# Reading an antibody interface with SH3 domain-binding glutamic acid-rich-like protein 3

The target is SH3 domain-binding glutamic acid-rich-like protein 3 from Percomorphaceae, a group of fishes. The site spans helices, strands and loops, mixing aromatic and other nonpolar side chains with acidic and polar ones.

Target sequence: MQDGKLCPNLFTLSASSSLHTSRQDTAAFSVFFFTKTCFYLYWKITFKMAEKTVSVYMASVSGSLEMKKSQDRIFSVLSSKKIPFKAVDITQDSEYKDLMRKIAGNPTALPPQICNGDQYCGDFAAFENAVELNQLEQFLKL

Starting antibody Fv: VH: QVQLQESGPGLVKPSQTLSLTCSFSGFSLSDRPYSIGWIRQPSGKGLEWLAHIRRSGKTNYNPSLKSRLTISKDTSKNQVSLKITSVTAADTAVYFCARAEGLASGFESWGQGTLVTVSS VL: DIQMTQSTSSLSASVGDRVTITCRASQSVSYGVNWYQQKPGKAVKLLIYWASNLESGVPSRFSGSGSGTDYTLTISSLQQEDFATYFCQQNFGSVLTFGQGTKLEIK

Binder residues carry H: for the heavy chain or L: for the light chain, and target residues have no prefix. Numbering runs sequentially along each chain. Every structure and outcome here reflects how a structure prediction model sees the interface, and none comes from an experiment.

## 1. H:R55K

H:R55 in CDR-H2 forms a salt bridge with E95. What happens when lysine supplies the positive charge?

Prediction: The variant is expected to bind more weakly than the start. Lysine keeps the salt bridge and rests against E95, so the contacts do not explain the loss.

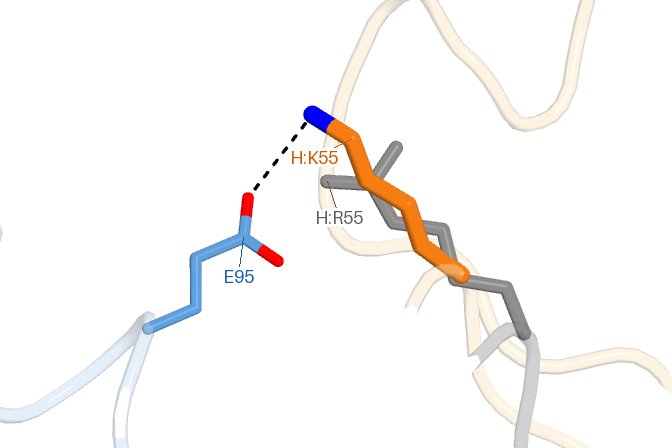
H:R55K beside E95, with the old side chain gray, the new one orange and the target's residues blue. In every panel, a dashed line is a polar contact in that particular model; the text goes by what most predictions agree on, which may be fewer bonds.

## 2. L:Y49D

The framework residue L:Y49 only grazes F85 and K86. How does aspartate fare there?

Prediction: The modelled interface deteriorates. Aspartate stays at the margin and forms no salt bridge with K86, although H:L103 gains contact with Q92 and L:N53 with P84. The tyrosine may help support the neighbouring binding loops.

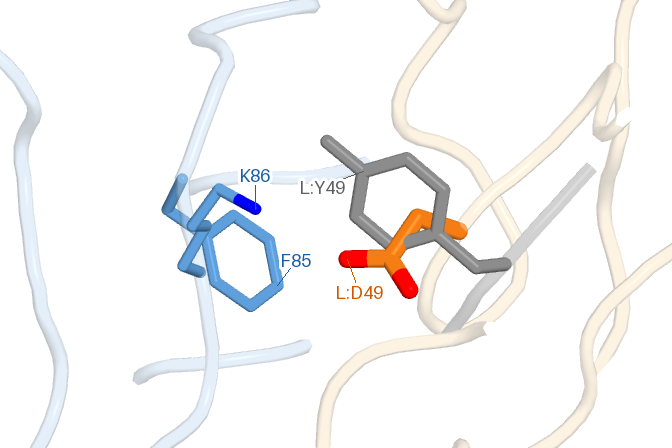
L:Y49D with F85 and K86.

## 3. H:A104V/L:Y31S/L:Y49F

H:A104 in CDR-H3 sits against A87, L:Y31 in CDR-L1 covers F75 and S76, and L:Y49 skims F85 and K86. What follows from replacing them with valine, serine and phenylalanine, respectively?

Prediction: Binding is predicted to be far weaker, and the start remains the best design so far. The antibody cannot be placed reliably. Crowding near A87 or lost aromatic packing on F75 could be responsible, but the effects cannot be separated here.

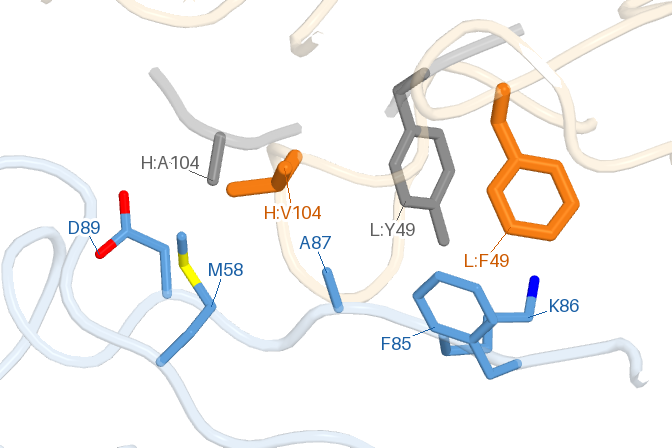
H:A104V and L:Y49F with M58, F85, K86, A87 and D89.

## 4. H:R54F

H:R54 in CDR-H2 lies against Q92 and hydrogen-bonds to its backbone. What does phenylalanine do in its place?

Prediction: The modelled interface improves greatly, and H:R54F is carried forward. The ring gives up the hydrogen bond but contacts Q92, D93 and Y96. Elsewhere, H:L103 meets Q92 and L:F92 meets M58. Broad packing beside the aromatic Y96 is probably worth more than the lost polar bond.

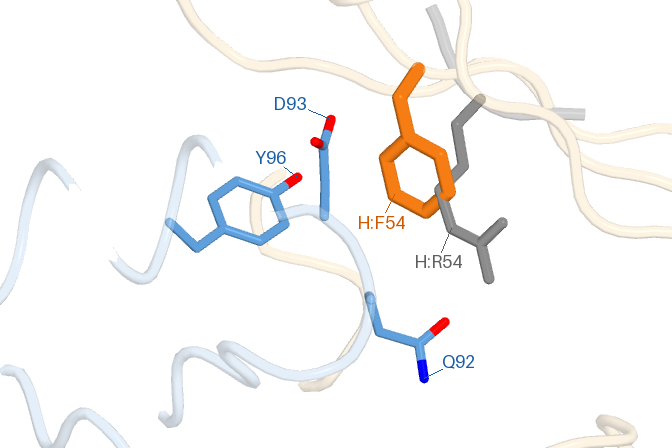
H:R54F with Q92, D93 and Y96.

## 5. L:N91H

L:N91 in CDR-L3 makes only glancing contact with D89. How does the larger histidine compare?

Prediction: The replacement is predicted to impair binding relative to the best design so far. Histidine finds no lasting target contact. L:G93 gains backbone hydrogen bonds to S60 and Q92, while L:F92 loses its backbone bond to S60 and its packing against M58. The extra bulk may rearrange the loop.

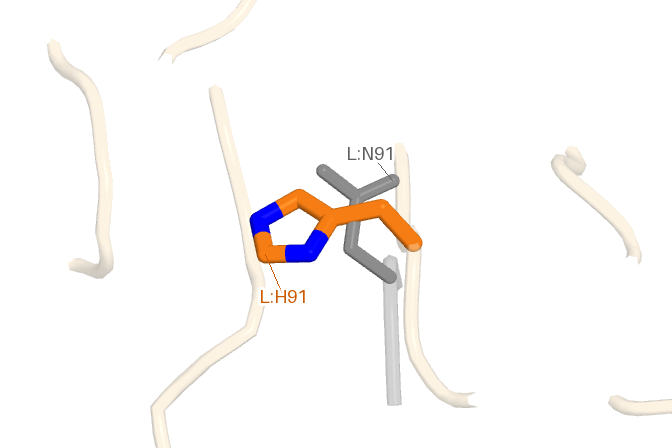
L:N91H, with no target residue close enough to be drawn.

## 6. L:Y31K

L:Y31 rests on the helix bearing F75 and S76. What if lysine replaces its ring?

Prediction: This variant is predicted to bind much more weakly. Lysine holds no steady contact and the antibody shifts, losing the hydrogen bonds from L:S30 to D72 and L:S52 to S79, along with the packing of L:W50 against A87. The tyrosine appears to position the surrounding light-chain contacts.

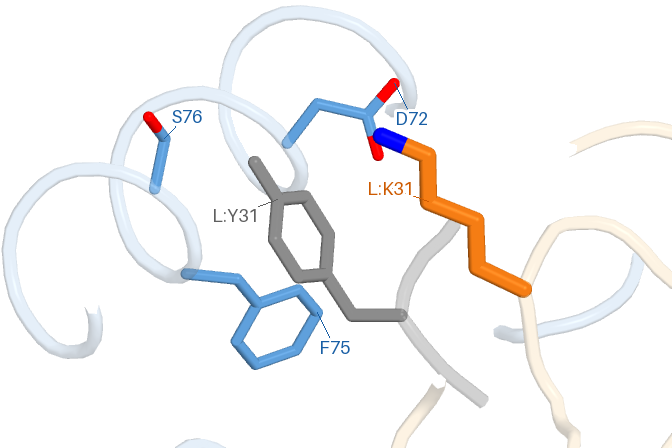
L:Y31K with D72, F75 and S76.

## 7. H:F54H

H:F54 lies across Q92, D93 and Y96. What is the effect of histidine, another flat ring?

Prediction: The modelled interface deteriorates sharply, leaving no dependable binding orientation. Histidine is smaller and more polar than phenylalanine, which suggests that this patch favors a hydrophobic ring.

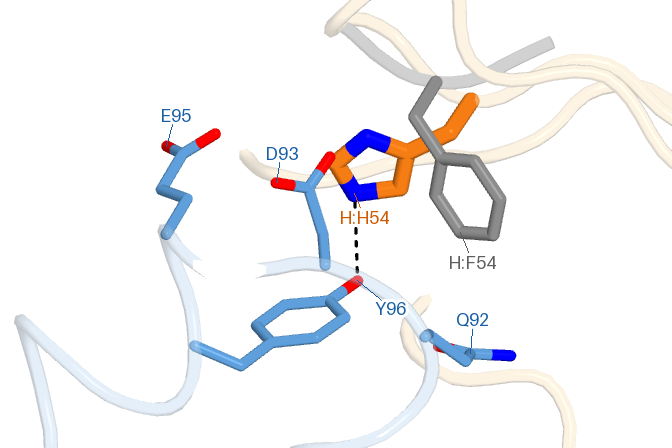
H:F54H with Q92, D93, E95 and Y96.

## 8. L:S52A

L:S52 in CDR-L2 hydrogen-bonds to S79. What changes when its hydroxyl is removed?

Prediction: Alanine is predicted to destabilize the complex. It only brushes S79, and a new hydrogen bond from L:S30 to K68 apparently does not make up for the one lost.

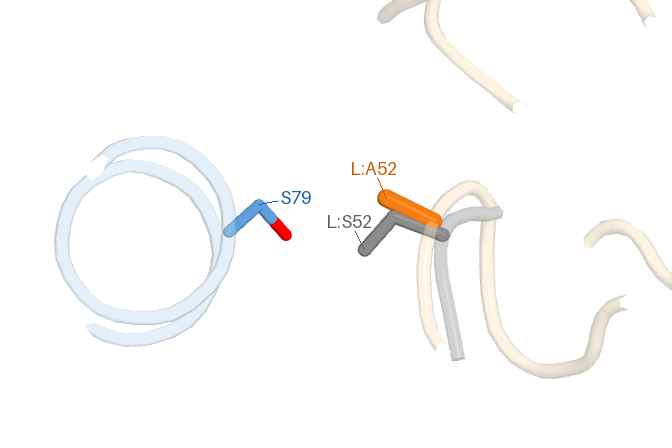
L:S52A beside S79.

## 9. H:P33G/H:R55S/L:S52L

H:P33 in CDR-H1 meets Y96 through packing and a backbone hydrogen bond, H:R55 pairs with E95, and L:S52 bonds to S79. How do glycine, serine and leucine fare at these positions?

Prediction: Together they are predicted to impair binding severely, and the new contacts cannot be assigned with confidence. A looser CDR-H1 and the loss of polar partners for E95 and S79 are all plausible contributors.

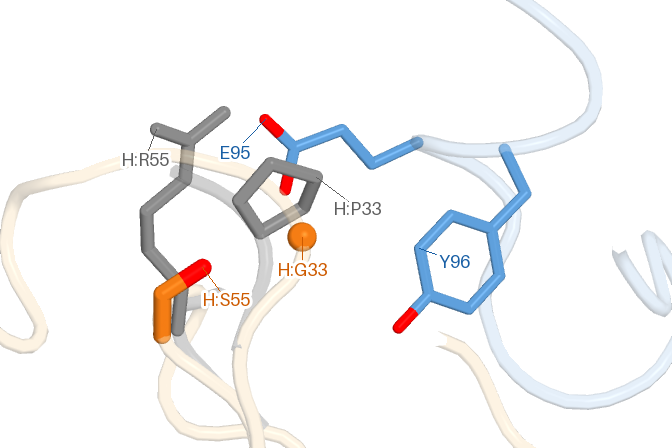
H:P33G and H:R55S with E95 and Y96, the variant laid onto the earlier design's pose.

## 10. H:R55Q/H:L103Y/L:F92L

H:R55 pairs with E95, and H:L103 in CDR-H3 touches Q92. L:F92 in CDR-L3 contacts M58 and S60, its backbone bonding to S60. What do glutamine, tyrosine and leucine bring?

Prediction: The variant is expected to bind far more weakly. H:Q55 scarcely reaches D93 and E95, H:Y103 still touches Q92, and L:L92 retains only packing against S60. New contacts join H:P33 to L99, H:S56 to E95, and the backbones of H:G102 and D89. The lost salt bridge and M58 packing may outweigh these, though no single replacement can be blamed.

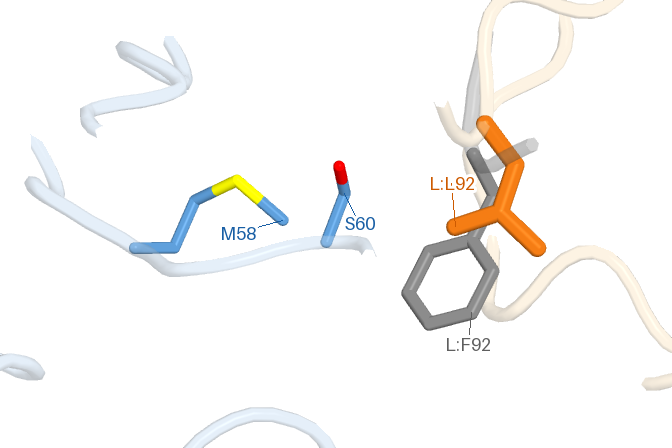
L:F92L with M58 and S60.

## 11. H:I36V/L:Y31G/L:F92W

H:I36 in CDR-H1 has no persistent target contact, L:Y31 covers F75 and S76, and L:F92 meets M58 and S60. What happens when the first two shrink and the third grows?

Prediction: The combination is predicted to destabilize the complex greatly, and no trustworthy placement emerges. Removing the L:Y31 ring is a likely contributor, given variant 6, but the other replacements cannot be judged from this result.

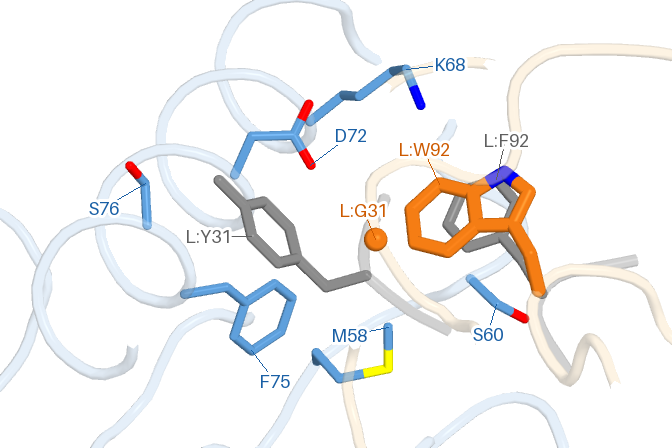
L:F92W and L:Y31G with M58, S60, K68, D72, F75 and S76.

## 12. H:A104L

H:A104 sets its methyl group against A87 on a target strand. How does a longer hydrophobic side chain compare?

Prediction: Leucine is predicted to impair binding greatly, and the antibody's position becomes uncertain. Space beside the strand is probably tight, a reading that also fits variant 3, which included valine here.

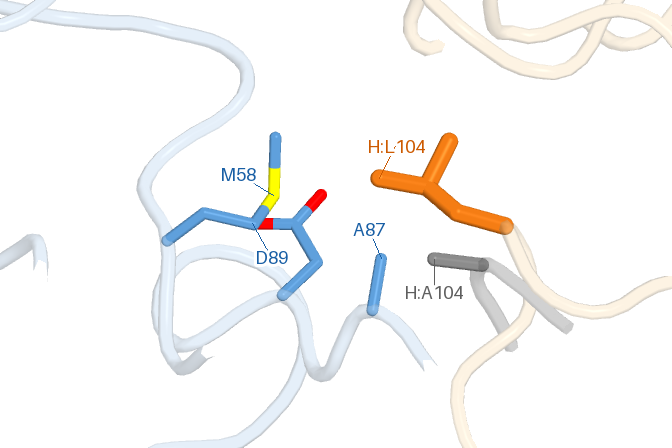
H:A104L with M58, A87 and D89.

## 13. L:N91S

L:N91 lies just within reach of D89. What does the smaller serine do?

Prediction: The variant is predicted to bind more tightly, so L:N91S joins H:R54F in the best design so far. Serine makes no steady target contact and L:F92 loses its packing against M58, so the contacts do not explain the gain. Taken with the histidine result, it suggests that a small residue suits the loop.

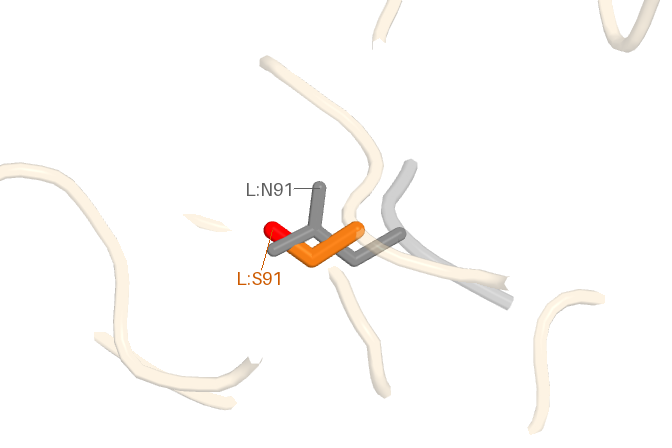
L:N91S, with no target residue near enough to be drawn.

## 14. L:S30R

L:S30 in CDR-L1 hydrogen-bonds to D72. What follows when arginine faces this acidic residue?

Prediction: The modelled interface deteriorates, even though arginine forms a salt bridge with D72 and lies against K68. Nearness to that positive lysine, or the cost of ordering a long side chain, may outweigh the attraction.

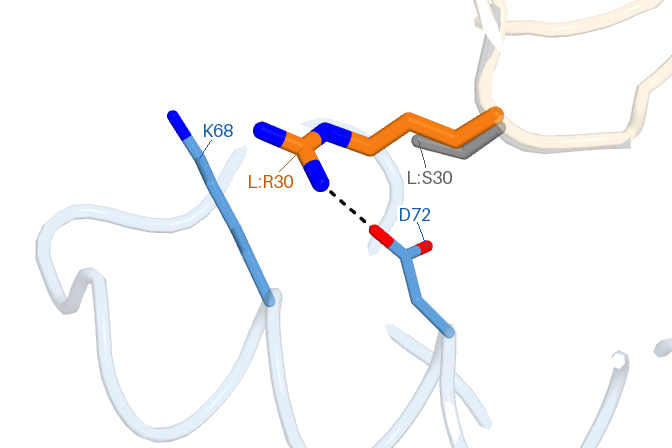
L:S30R with K68 and D72.

## 15. H:R55N

H:R55 holds its salt bridge with E95. How does a short, neutral amide compare?

Prediction: Modelled binding is essentially unchanged, and arginine stays. Asparagine hydrogen-bonds to E95, H:P33 gains contact with E95, and H:E101 forms a salt bridge with K86. These may compensate for the lost pairing. Since lysine kept the charge yet fared worse, charge alone does not seem to govern this position.

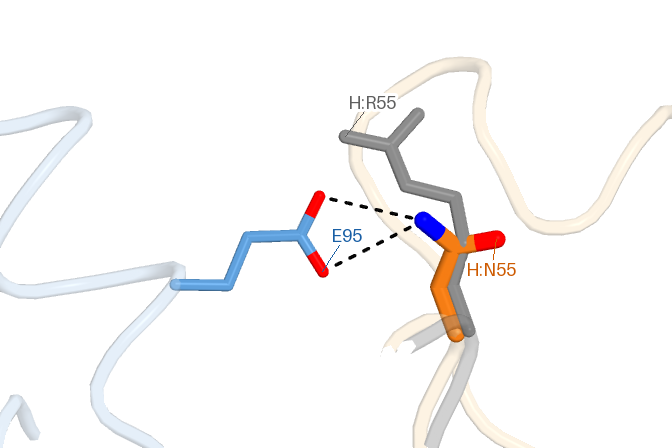
H:R55N beside E95.

## 16. L:F92Q

In the best design so far, L:F92 rests against S60. What happens with polar glutamine there?

Prediction: The replacement is predicted to destabilize the complex. Glutamine keeps the contact and adds a hydrogen bond to the S60 backbone, but that bond probably cannot replace the surface of an aromatic ring.

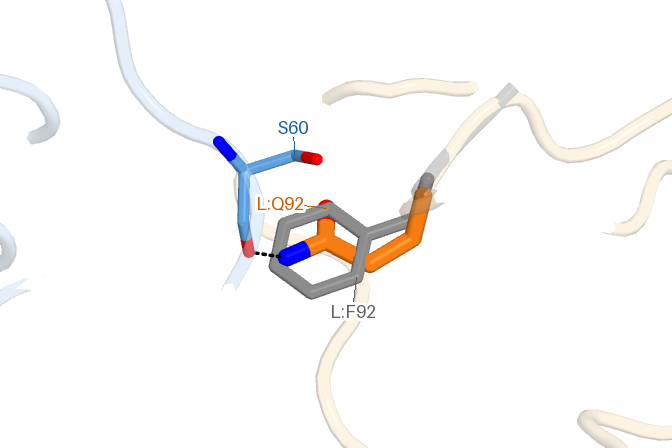
L:F92Q beside S60.

## 17. H:P33L/H:S105T/L:F92W

H:P33 now contacts Y96 and L99, with a backbone hydrogen bond to Y96. H:S105 in CDR-H3 skims K86 and A87, and L:F92 touches S60. What do leucine, threonine and tryptophan do together?

Prediction: They are predicted to stabilize the complex, and all are kept. H:L33 contacts Y96 and L99 without the hydrogen bond, H:T105 grazes A87, and L:W92 spreads over M58, S60 and K68. H:N60 gains a hydrogen bond to Q92, while L:Y49 loses packing against K86. Tryptophan's wider reach is a plausible cause, but no variant isolates it.

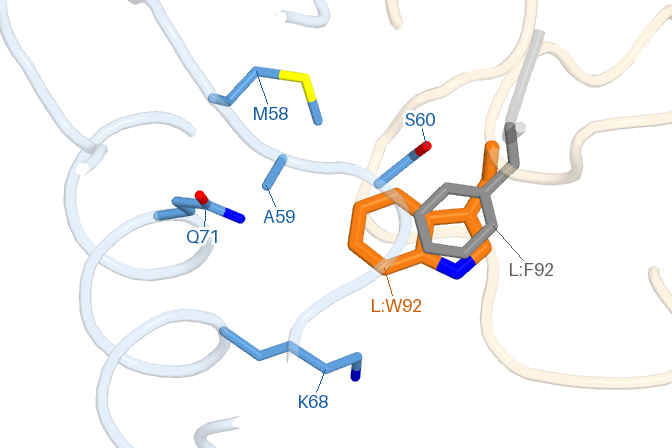
L:F92W with M58, A59, S60, K68 and Q71.

## The resulting design

Variant 17 is the best overall. It carries H:P33L/H:R54F/H:S105T/L:N91S/L:F92W, has a confidently modelled interface, and is predicted to bind far more tightly than the start.

Final sequence: VH: QVQLQESGPGLVKPSQTLSLTCSFSGFSLSDRLYSIGWIRQPSGKGLEWLAHIFRSGKTNYNPSLKSRLTISKDTSKNQVSLKITSVTAADTAVYFCARAEGLATGFESWGQGTLVTVSS VL: DIQMTQSTSSLSASVGDRVTITCRASQSVSYGVNWYQQKPGKAVKLLIYWASNLESGVPSRFSGSGSGTDYTLTISSLQQEDFATYFCQQSWGSVLTFGQGTKLEIK

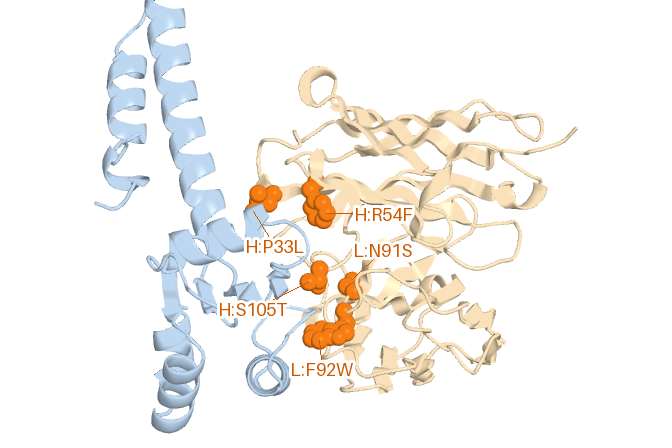
The whole final complex, with the target pale blue, the binder pale orange and side chains that differ from the start as orange spheres.

## What this target wants from a binder

The predictions favor aromatic packing across the site. The clearest cases are H:F54 against Q92, D93 and Y96, and L:Y31 against F75 and S76. A large ring also appears to suit L:92, near M58 and S60. L:W50 contacts M58, F75, F85 and A87, although no variant tests it.

Around these rings, the models favor serines at L:30 and L:52 for hydrogen bonds to D72 and S79, and arginine or asparagine at H:55 facing E95. Small side chains are preferred at H:104, where alanine fares best, and at L:91, where serine does.

The predictions argue against bulk at those two positions, polar replacements for the rings, and aspartate at L:49. An added salt bridge or hydrogen bond does not by itself improve predicted binding, so each should be weighed against the fit of the residue it replaces.